Design review of a nanobody against a VapC family toxin

This site asks a binder to cover hydrophobic side chains that lie among many charged ones, mostly lysines and arginines, which are costly to shield from water without a partner. The target is a VapC family toxin from a type II toxin-antitoxin system in Bacteroidota, and the site spans several of its helices and loops and its C-terminal tail. Every complex described here is a computed model, and every binding outcome is a prediction drawn from those models, not a measurement.

Target sequence: MNKKYILDTCIMLHIVRDSDVWKCVDLEFKPFTDPNEAFLAFVSVGEVLSLAKQLRWKEKKIRRLEEAINKLTILEMTRETISHYVEIDFYSQGKSEDQPLPPGMTARNMSKNDLWIAATAVEVNAEIITTDKDFSHLDKVFCKVHYVDIKNLPK

Starting nanobody: QVQLQESGGGLVQAGGSLRLSCAASGSTFRIYGMGWYRQAPGKEREFVATIIITGNTDYADSVKGRFTISRDNAKNTVYLQMNSLKPEDTAVYYCAVEEEPDDDDVLGEIYWGQGTQVTVSS

A model of the two together, with the target as the first chain:
């Protein structure tokens, strides 16, 4: 089955750490295995590089990041991306009369970067793989969303 | 060595609010995650809330909707806003911090605070 996936910034951290979360995502979705396609939004590149600097990643983690980025298609923003951003934000805030939130869901203020990730996913018909619950209201409305649960801090 | 300083605990009436703070200090370190745990007398320490460097949060079911965790990465400080407090929230609250692991390690070091007492009277 040919699937398109867009990964959020936290999934990239899990890839570099080779965490159990990443191992589960890799096994279930196989985002880097043909014929599947894996995408990363342009804003997520900036976020992960900033975090790499803040966390003082050394040679091995930087190499793992580079290897992961080489398997991804980086998607730049276009005028079409802006159109999706506007529609998703309007819907997410509960302001759309034509497209109301599903029953039982509440309006929300998505972060700017999450809006760009979602808009990018819609533009290329990709499914979102994320650790962020703030994408949940988009599932089956704008795109398919796969929420991956984060474990608590150890001990 | 990382040192953690909790503050903001105290005595409050049921239905009231408190805000806990925990500042991490010491030598330069790289904080990945921060969280709050609590321990009531005669009970095991239990998870309350966590927040990681990306802002993603997780909460114990018993506090969802009442407690809010946040962090200030520039100050290496984590906060816990506790609203609608109940007598069963009475406990010593501990700050926990996880450093980013080294390249060869899977898990980072975990540091614990000394705890701050929260007492909710009926």
């Amino acid at each position: 089955m040919n699937k398109k996936y867009i990964l959020d910034t936290c999934i990239m951290l899990h890839i570099v750490r080779d965490s159990d979360v990443w191992k589960c995502v890799d096994l279930e979705f196989k985002p880097f295995t043909d014929p599947n396609e894996a995408f990363l939004a342009f804003v997520s590149v900036g976020e992960v590089l900033s975090l790499a600097k803040q966390l003082r990643w050394k040679e091995k983690k930087i190499r793992r990041l580079e290897e992961a980025i080489n398997k991804l298609t980086i998607l730049e923003m276009t005028r079409e991306t802006i159109s999706h951003y506007v529609e998703i934000d309007f819907y997410s805030q509960g302001k759309s009369e034509d497209q109301p939130l599903p029953p039982g869901m509440t309006a929300r203020n998505m972060s700017k970067n999450d809006l760009w990730i979602a808009a990018t996913a819609v533009e290329v018909n990709a499914e979102i793989i994320t650790t962020d619950k703030d994408f949940s209201h988009l599932d089956k409305v704008f795109c398919k969303v796969h929420y991956v649960d984060i474990k608590n801090l150890p001990k | 060595q990382v040192q953690l300083q909790e503050s903001g605990g105290g005595l409050v009436q049921a239905g009231g609010s408190l805000r806990l703070s925990c500042a991490a200090s010491g030598s330069t370190f790289r904080i990945y995650g921060m969280g709050w745990y609590r321990q009531a007398p005669g009970k095991e320490r239990e998870f309350v809330a966590t927040i990681i460097i990306t802002g993603n949060t997780d909460y114990a079911d018993s506090v969802k909707g009442r407690f809010t965790i946040s962090r200030d990465n520039a100050k290496n400080t984590v906060y816990l806003q506790m609203n609608s407090l109940k007598p069963e929230d009475t406990a010593v609250y501990y700050c926990a911090v996880e450093e980013e692991p080294d390249d060869d390690d899977v898990l980072g070091e975990i540091y614990w605070g000394q705890g701050t007492q929260v007492t909710v009277s009926s």

Numbering is sequential along each chain and follows no antibody scheme. Each step edits the working design, meaning the best nanobody so far, and is compared with it.

Step 1 is T50W in CDR2, where the threonine rests against target L153. The edit comes out ahead in the prediction and is kept. The tryptophan covers both L153 and P154 of the target's tail. Binder F47 also reaches L153 as binder E98 leaves it, and binder D58 gains a salt bridge to target K151. A broad ring probably buries this nonpolar stretch better than threonine can.

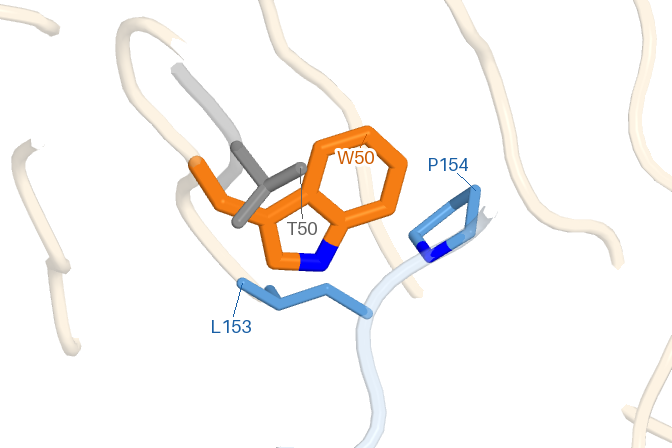
T50W beside target L153 and P154, with the old side chain in gray, the new one in orange and target residues in blue. Dashes in these pictures mark polar contacts in a single prediction; the text counts only contacts that most of the models share.

Step 2 combines R30N in CDR1 with I110E in CDR3. The arginine hydrogen bonds to the backbone of target L55 and lies against target R56, while the isoleucine touches target P154. Computed binding goes down sharply, and both edits are dropped. The model cannot place this variant reliably, so there are no contacts to explain the loss.

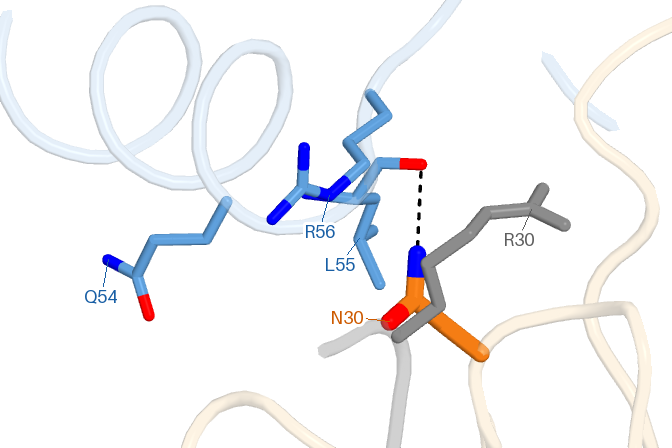
R30N near target Q54, L55 and R56.

Step 3 makes R30N alone, replacing the same contacts with target L55 and R56. It falls far behind in the prediction and is discarded. The asparagine touches L55 without the hydrogen bond, and binder D103 loses its bond to the backbone of target K60. Asparagine may fit this spot poorly. It could account for the previous result by itself, which leaves the effect of I110E unknown.

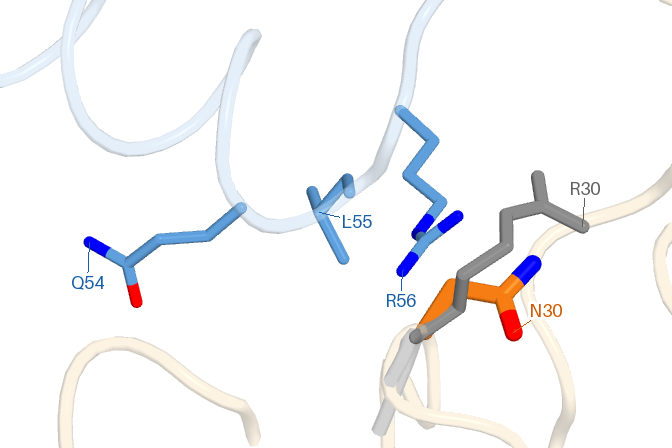
R30N as a single edit, with target Q54, L55 and R56.

Step 4 pairs R30G with W50T, removing the arginine from target L55 and R56 and the tryptophan from target L153 and P154. The pair is predicted to be about neutral, so the working design stands. The glycine only grazes target Q54, L55 and R56, while the threonine touches target N152 and L153 and hydrogen bonds to N152. Binder F29 and Y32 gain contact with target K58 and L55, respectively. Since undoing step 1 should cost something, glycine may be making up the difference.

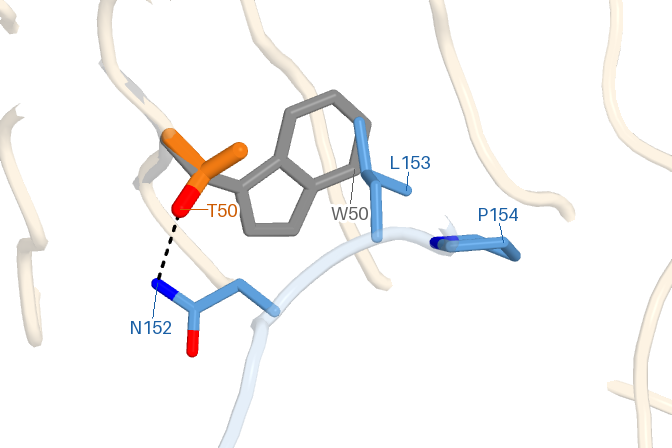
W50T beside target N152, L153 and P154.

Step 5 is I52F, at a CDR2 position that just brushes target C10. By the model, the variant is less likely to bind, and the isoleucine stays. The phenylalanine reaches target I150 and L153, but binder N56 loses contact with target C10, and binder D58 with target K151. The ring seems to make its contacts at its neighbors' expense.

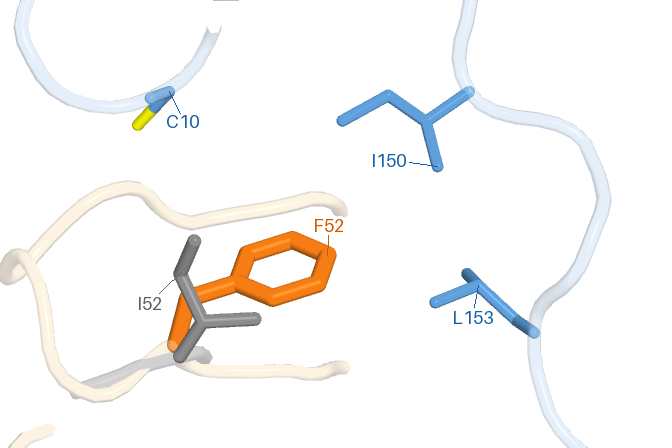
I52F among target C10, I150 and L153.

Step 6 joins N56V in CDR2 with D104S in CDR3. The asparagine sits against target C10, and the aspartate forms a salt bridge with target K60. Together the edits are predicted to be strongly deleterious, and neither is kept. No dependable arrangement of the complex emerges, and the loss cannot be assigned to either edit.

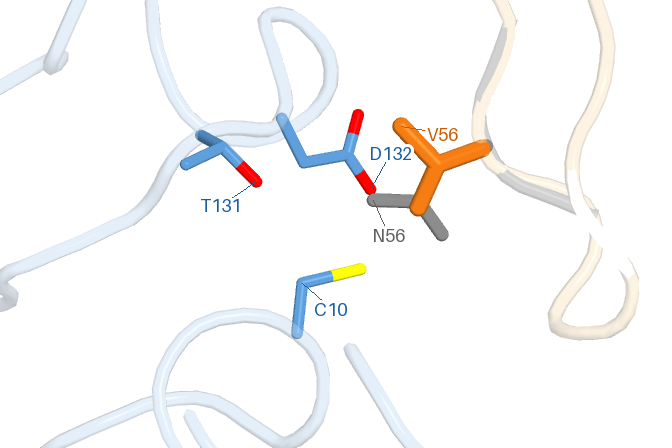
N56V near target C10, T131 and D132, with the variant laid onto the earlier design's pose.

Step 7 brings Y32W in CDR1 and T54K in CDR2. The tyrosine lies against target R17, and the threonine only skims target C10, L13 and L51. Computed binding goes up, and both edits enter the working design. The tryptophan keeps R17 and adds target L13 and L55. The lysine runs along target T9 and L51 and forms a salt bridge with target E47, although elsewhere binder R30 loses its hydrogen bond to the L55 backbone. Wider hydrophobic cover and the new charge pair are both plausible causes, and this step does not separate them.

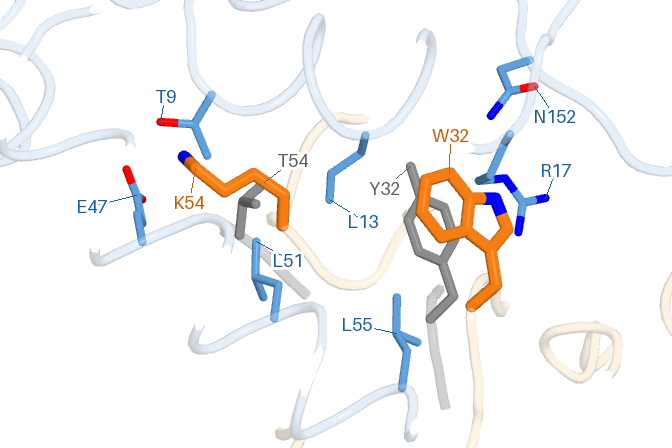
T54K and Y32W with target residues including T9, L13, R17, E47, L51 and L55.

Step 8 makes I52M and I110L. The first isoleucine has only glancing contact with target C10 and N152, and the second rests on target P154. The variant comes out far behind in the prediction and is set aside. Neither new side chain holds a consistent contact with the target. Binder R30 loses target L55 and R56, and binder W50 loses a hydrogen bond to the backbone of target N152, though binder K54 gains a salt bridge to target D114. Both edits preserve hydrophobicity, so shape probably matters at one or both positions.

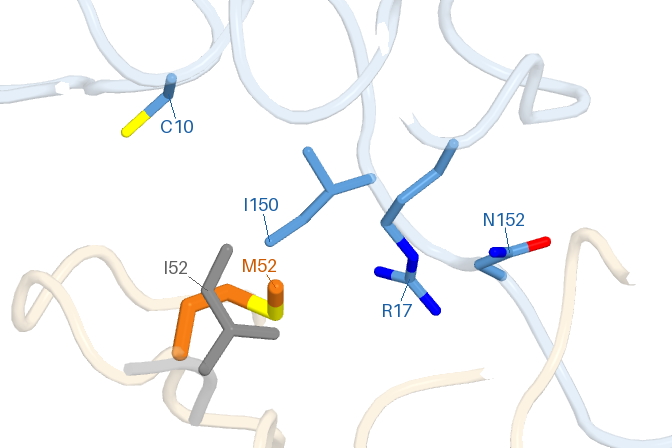
I52M with target C10, R17, I150 and N152.

Step 9 combines R30G with Y59E in CDR2. The arginine now leans on target L55 and R56, and the tyrosine scarcely reaches target K151. The pair is predicted to be beneficial and is carried forward. The glycine's backbone hydrogen bonds to that of target L55. The glutamate forms a salt bridge with target K133, which also bonds to the backbone of binder T57, and binder D58 regains its bridge to target K151. Glycine may let CDR1 settle closer while the added acid suits the nearby lysines, but their separate shares are unknown.

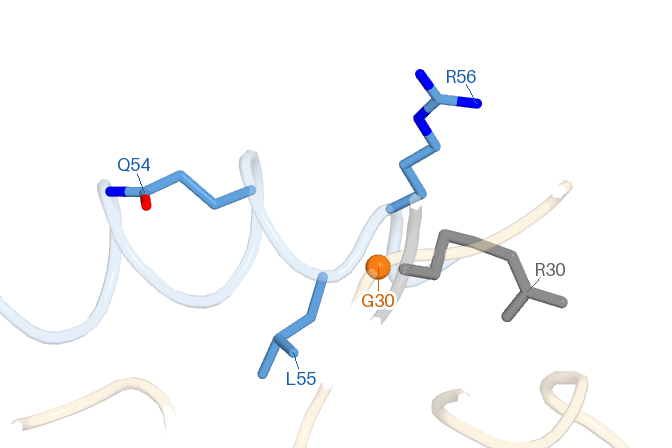
R30G next to target Q54, L55 and R56.

Step 10 is F29N in CDR1, where the ring makes only faint contact with target L55, R56 and K58. Computed binding is essentially unchanged, and the edit is not adopted. The asparagine hydrogen bonds to K58, a bond that may be worth little more than the bonds to water it replaces.

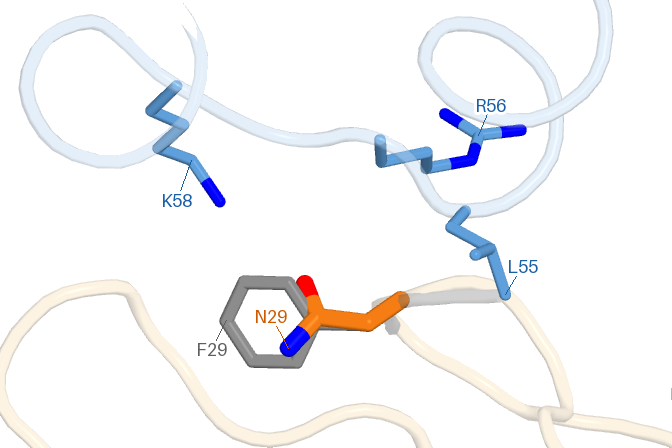
F29N near target L55, R56 and K58.

Step 11 is W32F, replacing a tryptophan that now spans target L13, H14, R17 and L55. The model makes this variant less likely to bind, so the tryptophan remains. Phenylalanine retains the other contacts but misses H14. The bridge from binder D58 to target K151 also disappears, and binder K64 comes close to the like charge of target K133. The larger ring probably fills this patch more completely.

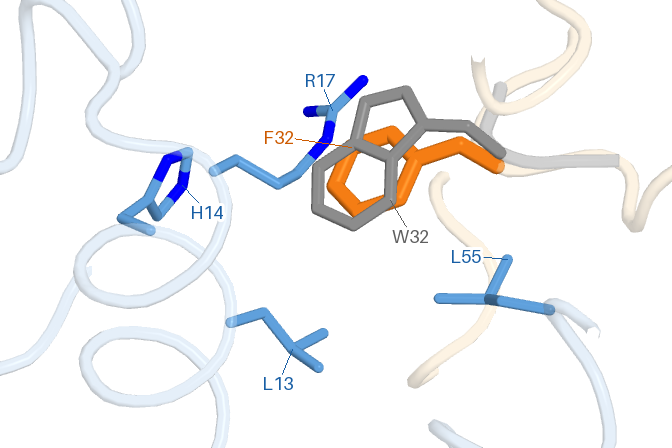
W32F against target L13, H14, R17 and L55.

Step 12 pairs F29N with D104F. Binder F29 lies at the fringe of target L55, R56 and K58, and binder D104 bridges to target K60. The variant comes out ahead in the prediction, and both edits are kept. The asparagine again bonds to K58, while the new phenylalanine lies against target R17, D18, K60 and R64. Binder D103 leaves target K58 and E59, takes over the K60 bridge and bonds through its backbone to target K61. Binder D105 gains a backbone hydrogen bond with R17. Because F29N alone is neutral, D104F is the likely source of the gain, perhaps by covering the long stems of the basic side chains while a neighbor supplies the charge.

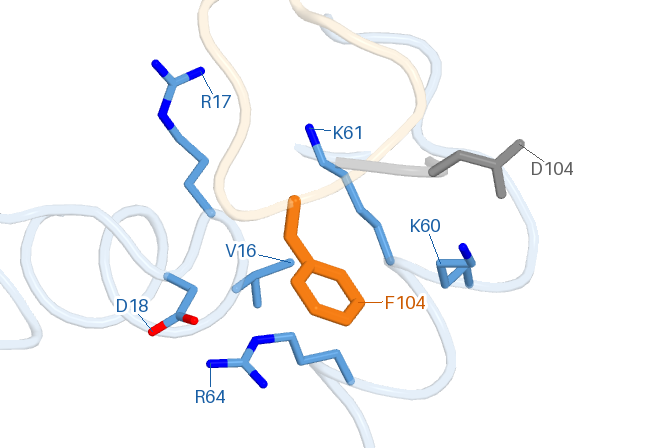
D104F among target V16, R17, D18, K60, K61 and R64, with the old binder laid onto the new pose.

Step 13 is F104W, enlarging the ring that sits against target R17, D18, K60 and R64. Computed binding goes down, and phenylalanine is retained. The tryptophan finds no lasting contact, and the links from binder D103, N29 and D58 to target K60, K58 and K151, respectively, are lost. The indole may be too bulky for the space that phenylalanine occupies.

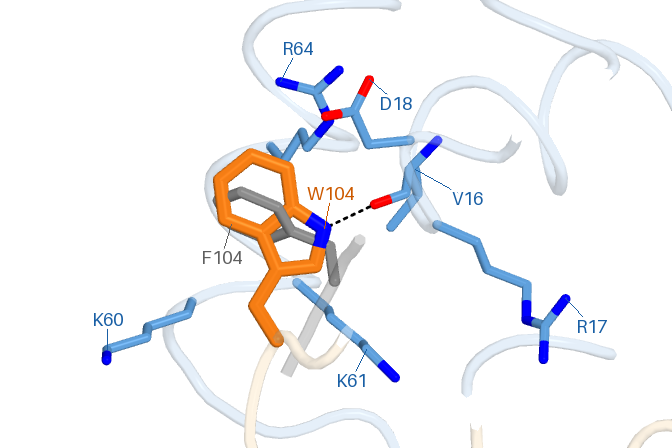
F104W with target V16, R17, D18, K60, K61 and R64.

Step 14 makes E98W and D102Q in CDR3, where the glutamate forms a salt bridge with target R17 and the aspartate with target K58. By the model, this variant is much less likely to bind, and it is rejected. Its placement on the target is too uncertain to read contacts from. Removing acids that face a basic surface is a plausible cause, as is the bulk of tryptophan.

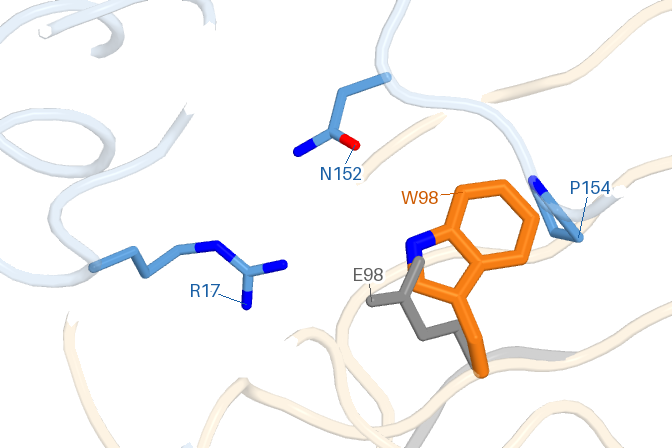
E98W near target R17, N152 and P154, with the variant laid onto the earlier design's pose.

Step 15 is I53S in CDR2, where the isoleucine nestles against target L51 and L55. The edit is predicted to be deleterious and is not kept. Serine hardly reaches either leucine, and is probably too small and polar to cover them.

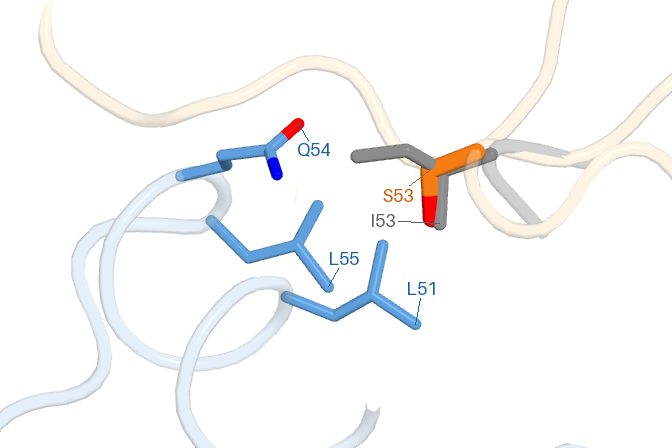
I53S beside target L51, Q54 and L55.

The best design overall is the one from step 12, carrying F29N, R30G, Y32W, T50W, T54K, Y59E and D104F. It comes out far ahead of the starting nanobody in the prediction, and its interface is modeled with confidence.

Final nanobody: QVQLQESGGGLVQAGGSLRLSCAASGSTNGIWGMGWYRQAPGKEREFVAWIIIKGNTDEADSVKGRFTISRDNAKNTVYLQMNSLKPEDTAVYYCAVEEEPDDFDVLGEIYWGQGTQVTVSS

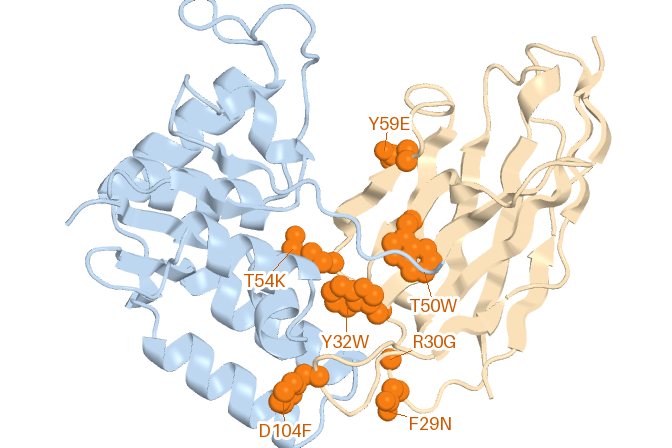
The whole final complex, with the target in pale blue, the binder in pale orange and side chains that differ from the start as orange spheres.

The predictions favor a binder with hydrophobic side chains sized to each patch. These are tryptophan at binder position 50 for target L153 and P154, tryptophan at 32 for target L13, H14, R17 and L55, isoleucine at 53 for target L51 and L55, and phenylalanine at 104 among target R17, D18, K60 and R64. Glycine at binder position 30 appears to suit a backbone contact with target L55.

Around these, the predictions favor complementary charge. Binder E98, E100, D102, D103 and D105 form an acidic CDR3 facing target R17, K23, K58, K60 and K61, while binder K54 meets target E47 and D114. Support for binder N29 and E59 is weaker, since the first is neutral alone and the second is never tested alone, nor does its salt bridge appear in the final model.

The single edits to avoid, by the model, are asparagine at binder position 30, phenylalanine at 32 or 52, serine at 53 and tryptophan at 104. The pairs N56V with D104S, I52M with I110L, and E98W with D102Q are strongly disfavored as well, though their members are untested alone. On this target, a larger side chain is best judged by the contacts its neighbors keep as well as by those it adds.